The target is tubulin-specific chaperone A from Debaryomycetaceae, or one domain of it: MGPSPLQIKVNALKRLIKEEKLSKQEVAEQEQHINQMKANNADEYELKKQIQVLEESQRMVPEVTKKVAEYRQALKEFLDSYKGDEDVTEAKELL

The starting design is an 87-residue minibinder: SEALKQEVKQKGKEARRIIYRIKGIVKEKQLPDGKEIEELLTAIMSIVLDLYDYSESDDPDILRGAIAILEGIIAFLEALEAFAKSQ

In silico complex, binder last:
Amino acid sequence: MGPSPLQIKVNALKRLIKEEKLSKQEVAEQEQHINQMKANNADEYELKKQIQVLEESQRMVPEVTKKVAEYRQALKEFLDSYKGDEDVTEAKELL
Amino acid sequence: SEALKQEVKQKGKEARRIIYRIKGIVKEKQLPDGKEIEELLTAIMSIVLDLYDYSESDDPDILRGAIAILEGIIAFLEALEAFAKSQ
């Protein structure tokens, strides 16, 4: 009734790839926002708050990138020994 | 409205940052409940990503609903973070 082991791995990897994309977009957007605040002489307290947000976002990126690589490798190993009858096309596309 | 869409995005980003902070605490402290916490955080992340997608909606009721749910998630995550830090 629930998802197969193959589907679990594919769904997990797809979610992680989405997380990675969003994390990178957040860093770029926050850097631009901070640059605009500096150009507009924003309040120093507000600027410090936004720099802390940027630093938190920057820490996310390497963590999620590492997880993407780990899950991609796990999927590859799963497929190398897979003998089931499910369509593996989507899984292979994620490699 | 664009203001509501921006709020959904900001709340989603905040939730993700807290999730990653908690994951770091769990790993660093090797908490005995770490596996259960990680599984919970994985489920919450899936919900947060789905809610973040609503930032593309033009329906303000959908946007306000997403914001309200994200606020509840953030409050829960902040409590979980405090718990993890206290261990």

The site lies on the target's helices. It combines acidic residues (Glu19, Glu26, Glu29, Glu56, Glu63), nonpolar ones (Leu22, Val53, Met60, Val64) and the basic pair Arg15 and Lys18. The binder meets it with its first two helices. All structures and binding effects here are predicted, and none is an experimental finding. Swaps always name binder residues, and each mutant is built on and compared with the reference, the best design so far.

The first mutant is Arg16Gln + Tyr20Arg, on helix 1. Arg16 rests on target Leu22 and forms a salt bridge with Glu26, while Tyr20 hydrogen-bonds to target Glu19 and lies against Met60 and Val64. The call for this pair is that predicted binding is sharply down. No reliable pose emerges. Putting a charge where a ring covered nonpolar surface may be costly, but the two swaps cannot be separated.

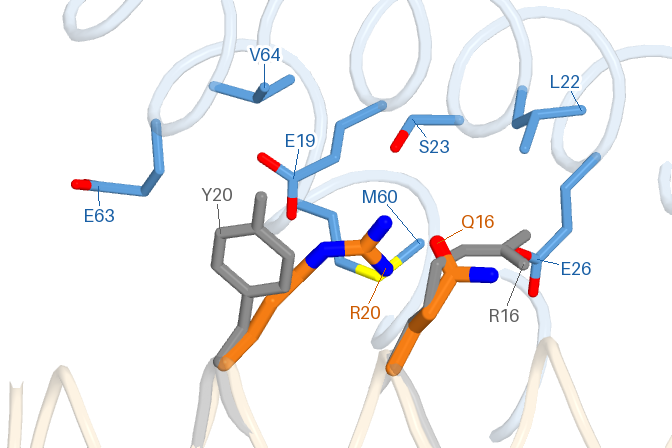
Arg16Gln + Tyr20Arg, overlaid on the reference pose near target Glu19, Leu22, Glu26 and Met60, with old side chains gray, new ones orange and target residues blue. These views use one predicted model apiece and draw its polar contacts as dashes; the text counts only contacts that most of the models share.

Met45Phe changes a helix 2 residue that leans on target Glu19. This mutant is predicted to bind more loosely, and its placement is uncertain. A rigid ring may fit poorly where flexible methionine can bend around the glutamate.

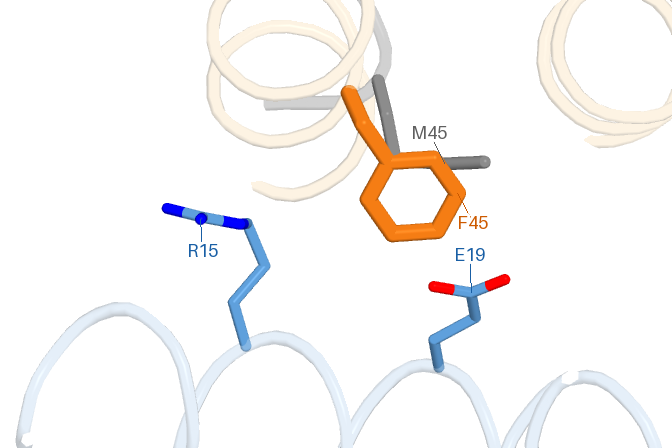
Met45Phe beside target Arg15 and Glu19.

Lys13Tyr + Arg17Val + Tyr20Leu alters three residues along helix 1. Lys13 touches target Glu26 and pairs with Glu29; Arg17 pairs with target Glu26 and lies over Val53 and Met60; Tyr20 spans target Glu19, Met60 and Val64. The predicted consequence for complex formation is a large loss, with no dependable pose. Valine and leucine are shorter than the residues they replace and cannot supply their polar bonds, which may explain it.

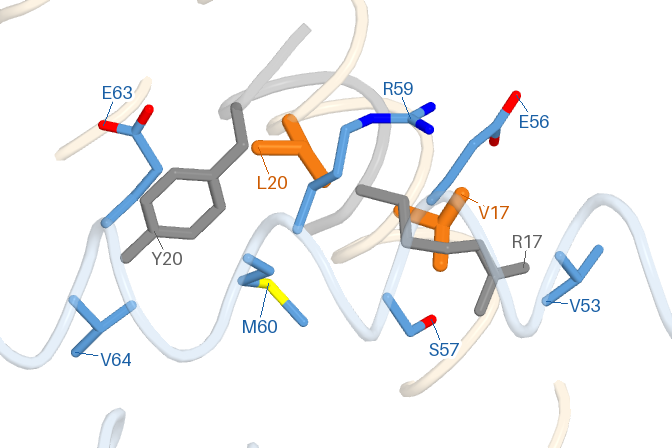
Arg17Val and Tyr20Leu among target Val53, Glu56, Met60 and Val64.

Lys13Met + Tyr20Met removes the lysine paired with target Glu29 and the tyrosine bonded to target Glu19. Here predicted binding is down. Met13 rests on target Gln25 and Glu26, and binder Leu49 picks up target Lys18, but Met20 keeps only target Met60. Methionine seems to replace just part of tyrosine's nonpolar coverage and none of its hydrogen bonding, though the swap at 13 may contribute.

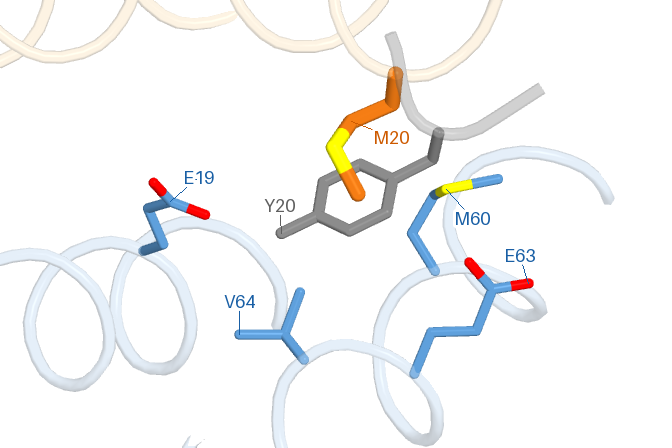
Tyr20Met facing target Glu19, Met60, Glu63 and Val64.

In Arg16Tyr + Thr42Ser, the arginine touches target Leu22 and Glu26, while the threonine has no lasting contact. The model has this mutant holding the target more loosely. Tyr16 lies against target Leu22, Ser23 and Glu26, and Ser42 stays clear. Elsewhere, binder Arg21 loses its salt bridge to target Glu56, and binder Leu49 trades target Arg15 for Lys18. The bulky ring may shift how the helices sit.

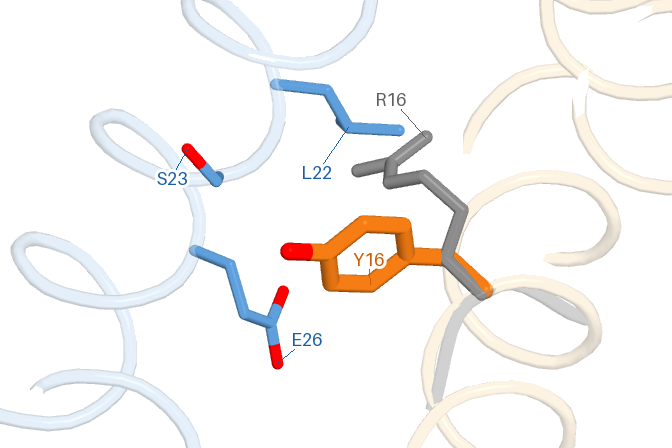
Arg16Tyr near target Leu22, Ser23 and Glu26, with the reference overlaid on the mutant's pose.

Tyr20Glu + Ser46Tyr + Leu49Ala involves both helices. Tyr20 covers target Met60 and Val64, Ser46 grazes target Arg15, and Leu49 sits against target Arg15 and Glu19. The computed effect on the complex is a heavy loss, and the binder finds no settled position. Glu20 would bring negative charge near target Glu19 and Glu63, while alanine would give up most of the leucine's packing.

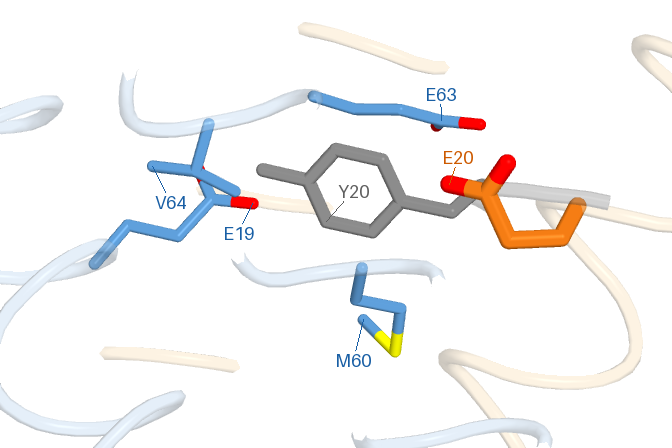
Tyr20Glu with target Glu19, Met60, Glu63 and Val64.

Arg17Lys + Tyr20Ile + Thr42Glu replaces the arginine paired with target Glu26, the tyrosine bonded to target Glu19, and a threonine without steady contacts. Predicted binding falls steeply, leaving no trustworthy pose. Lysine keeps the charge but lacks arginine's broad, flat tip, and isoleucine has neither a ring nor a hydroxyl; either could matter.

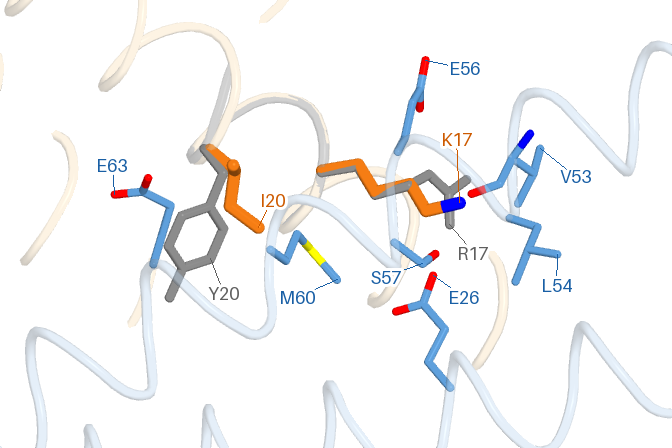
Arg17Lys and Tyr20Ile, overlaid on the reference pose by target Glu26, Val53, Glu56 and Met60.

Arg17Lys + Tyr20Arg again changes the two residues that share target Met60. The mutant is expected to bind far more loosely, and it cannot be placed with confidence. Added positive charge alone appears insufficient on this acidic surface, perhaps because its nonpolar patch also needs covering.

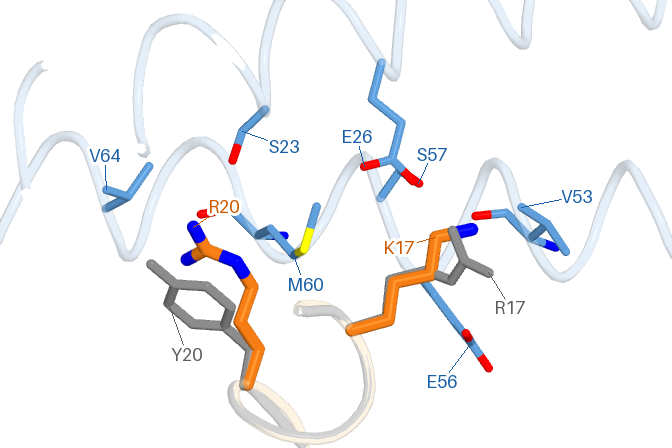
Arg17Lys + Tyr20Arg, overlaid on the reference pose near target Glu26, Glu56, Met60 and Val64.

Arg16Val + Met45Tyr + Ser46Asp changes residues that touch target Leu22 and Glu26, lean on Glu19, and brush Arg15, respectively. For complex formation, the prediction is a large loss, without a credible pose. Valine is short and less suited to a helix, and tyrosine again puts a ring at 45, but no single cause can be assigned.

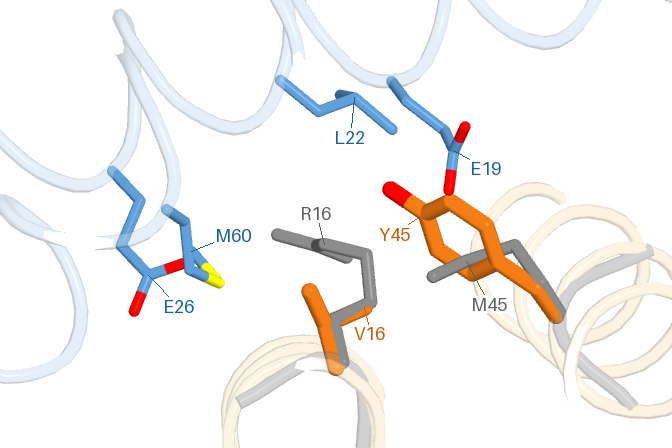
Arg16Val and Met45Tyr, overlaid on the reference pose beside target Glu19, Leu22 and Glu26.

Arg17Val + Arg21Ala + Met45Leu replaces the arginines paired with target Glu26 and Glu56, along with the methionine on target Glu19. Modelled binding is far down, and no clear docking remains. Losing two salt bridges and the long side chains that carry them is a plausible reason.

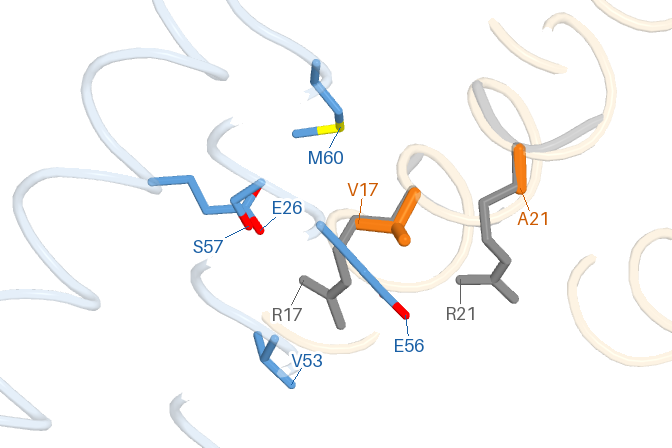
Arg17Val and Arg21Ala, overlaid on the reference pose by target Glu26, Val53 and Glu56.

In Gly12Val + Arg16Met, the glycine has no steady contact, and the arginine lies on target Leu22 while pairing with Glu26. This mutant is predicted to bind more tightly and becomes the reference. Met16 keeps Leu22 without the salt bridge, and binder Leu49 gains packing and a backbone hydrogen bond with target Lys18. A flexible, nonpolar chain may suit the leucine. Val12 makes no lasting contact but could stiffen the helix relative to glycine, so the credit cannot be divided.

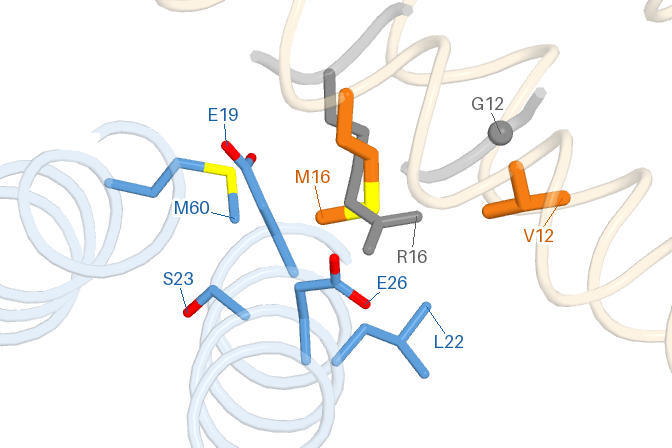
Gly12Val + Arg16Met near target Glu19, Leu22, Ser23 and Glu26.

Arg17Lys + Leu49Phe alters the arginine on target Glu26 and Val53 and the leucine nestled among target Arg15, Lys18 and Glu19. The predicted result for the complex is a severe loss, with no reliable pose. Phenylalanine may crowd that snug position, although Arg17Lys has also appeared in other poorly rated mutants.

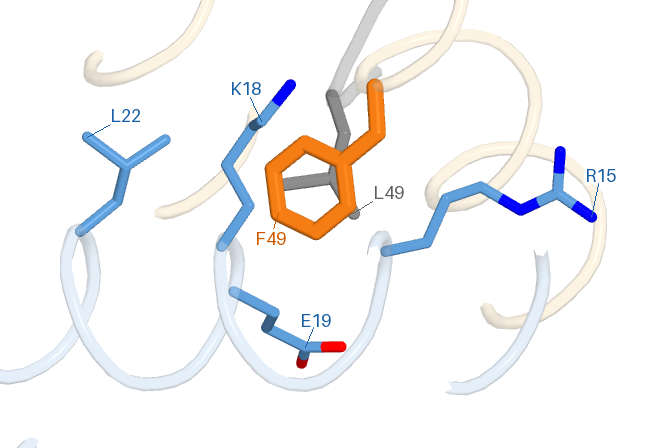
Lys13Glu's neighbor helix is not at issue here.

Lys13Glu reverses the charge of a residue that touches target Glu26 and pairs with Glu29. The call is that predicted binding is up, and the swap is carried forward. Glu13 still rests on target Glu26, now with like charges close by in both Glu26 and Glu29, while binder Arg17 gains contact with target Glu56. Repulsion would ordinarily hurt, so the local contacts do not explain the gain. Arg17 may settle better, and the lysine's salt bridge appears dispensable.

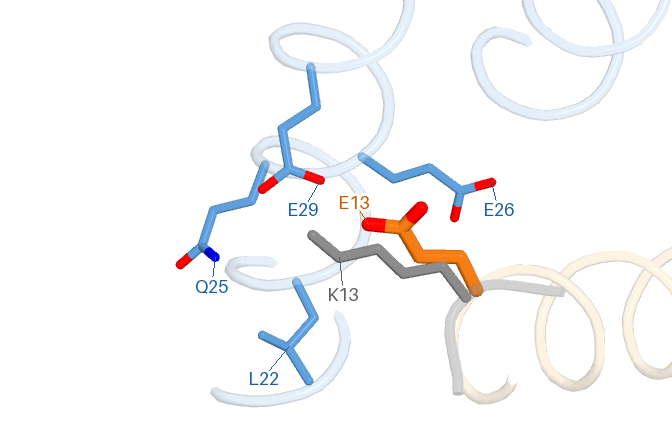
Lys13Glu beside target Leu22, Gln25, Glu26 and Glu29.

Met45Ala + Asp53Lys removes the methionine on target Glu19 and the aspartate paired with target Lys18. The mutant is predicted to bind much more loosely, and its position is unresolved. Alanine would leave a gap, and lysine would turn an attraction to Lys18 into a repulsion.

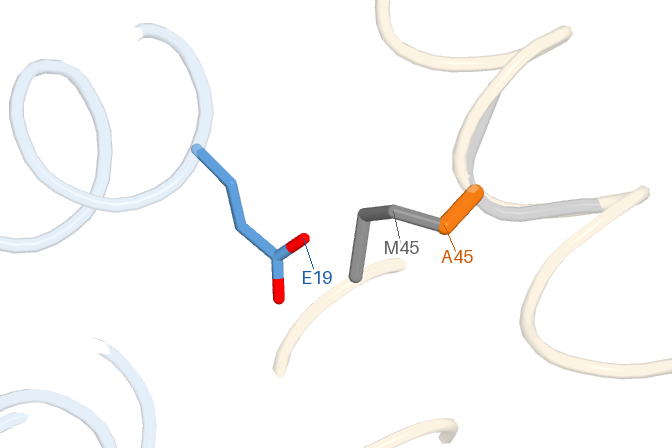
Met45Ala, overlaid on the reference pose next to target Glu19.

In Glu13Gln + Arg17Asn + Lys23Arg, Glu13 sits by target Glu26 and Glu29, Arg17 now bridges target Glu26 and Glu56 while touching Val53, and Lys23 only skims target Glu19. The computed consequence is a large loss for the complex. Yet each new residue finds a partner on the target: Gln13 hydrogen-bonds to Glu29, Asn17 hydrogen-bonds to Ser57, and Arg23 pairs with Glu19. These bonds apparently cannot replace the reach and twin salt bridges of Arg17.

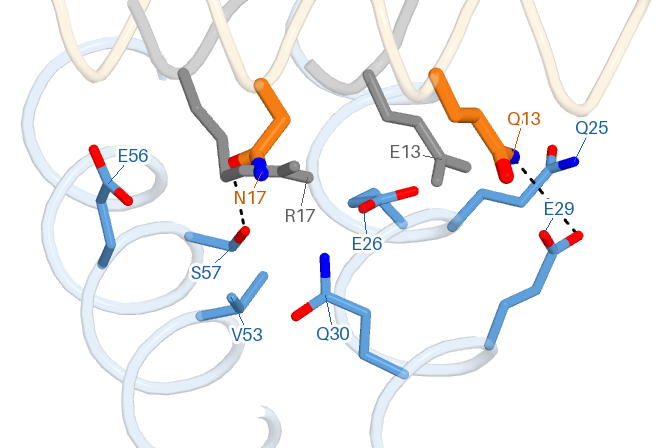
Glu13Gln and Arg17Asn among target Glu26, Glu29, Val53, Glu56 and Ser57.

Glu13Tyr + Glu56Pro + Ala84Val changes the glutamate beside target Glu26 and Glu29, plus two binder residues without steady contacts, in a loop and in helix 3. Predicted binding is up, and all three swaps enter the reference. Tyr13 lies along both target glutamates and hydrogen-bonds to Glu29, which also gains a salt bridge from binder Lys9. A neutral ring probably relieves repulsion while adding surface, though Pro56 and Val84 could help indirectly. Tyr13 also appeared in the third mutant, suggesting that the loss there arose at 17 or 20.

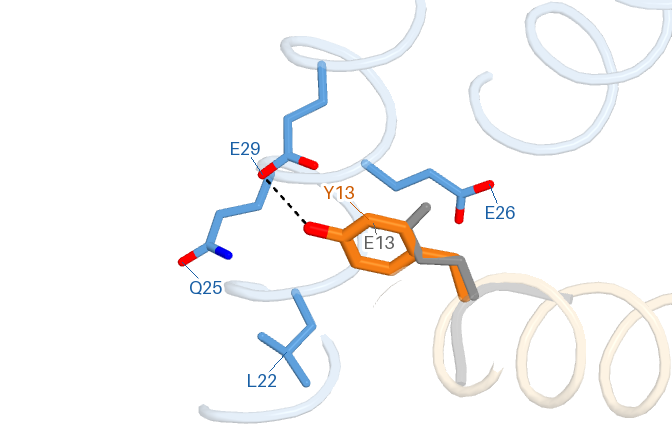
Glu13Tyr beside target Leu22, Gln25, Glu26 and Glu29.

Gln10Leu + Arg17Phe + Tyr52Thr replaces a glutamine at the fringe of target Glu29 and Gln30, the arginine linking target Glu26 and Glu56, and a tyrosine that covers target Leu22 and hydrogen-bonds to Gln25. The model expects far looser binding and offers no convincing pose. Phenylalanine cannot form salt bridges, and threonine is probably too short to do the tyrosine's work.

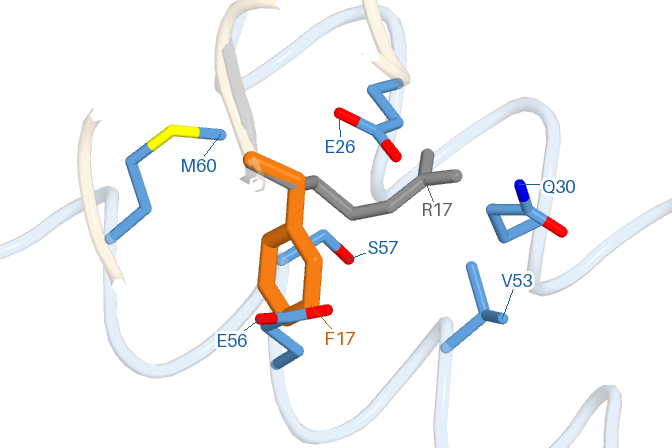
Arg17Phe, overlaid on the reference pose among target Glu26, Val53, Glu56 and Met60.

The best design overall carries Gly12Val + Lys13Tyr + Arg16Met + Glu56Pro + Ala84Val. It is predicted to bind far better than the start, with a confidently modelled interface: SEALKQEVKQKVYEAMRIIYRIKGIVKEKQLPDGKEIEELLTAIMSIVLDLYDYSPSDDPDILRGAIAILEGIIAFLEALEAFVKSQ

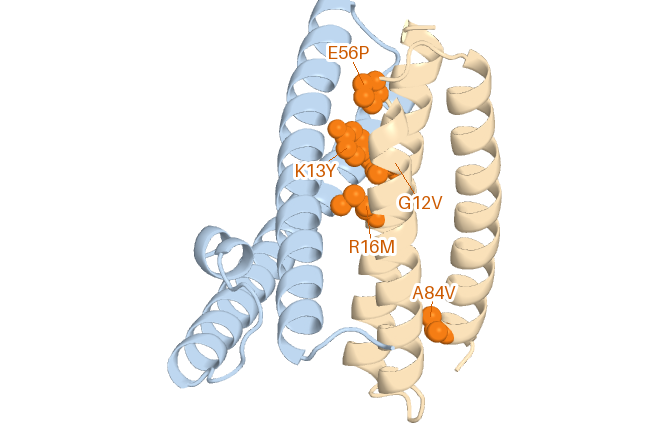
The final complex, with the target pale blue, the binder pale orange and side chains that differ from the start as orange spheres.

On the binder's helix 1, the predictions favor Arg17 reaching target Glu26 and Glu56, with Arg21 also pairing with Glu56, and Tyr20 covering target Met60 and Val64 while bonding to Glu19. Every mutant that replaced Arg17 or Tyr20 fared worse, though always with other swaps present. Position 16 does well with flexible, nonpolar methionine against target Leu22. Position 13 is more tolerant and need not be positive; the best design has tyrosine there, sharing target Glu29 with binder Lys9.

On helix 2, they favor keeping Met45 against target Glu19, Leu49 among target Arg15, Lys18 and Glu19, Tyr52 on target Leu22, and acidic Asp53 opposite target Lys18. They argue against phenylalanine at 45 and, less directly, against rings at 16 or 49, a positive charge at 53, and shorter side chains at 17 or 20. In these models, matching charge helps most when the side chain also has the length and shape to fit.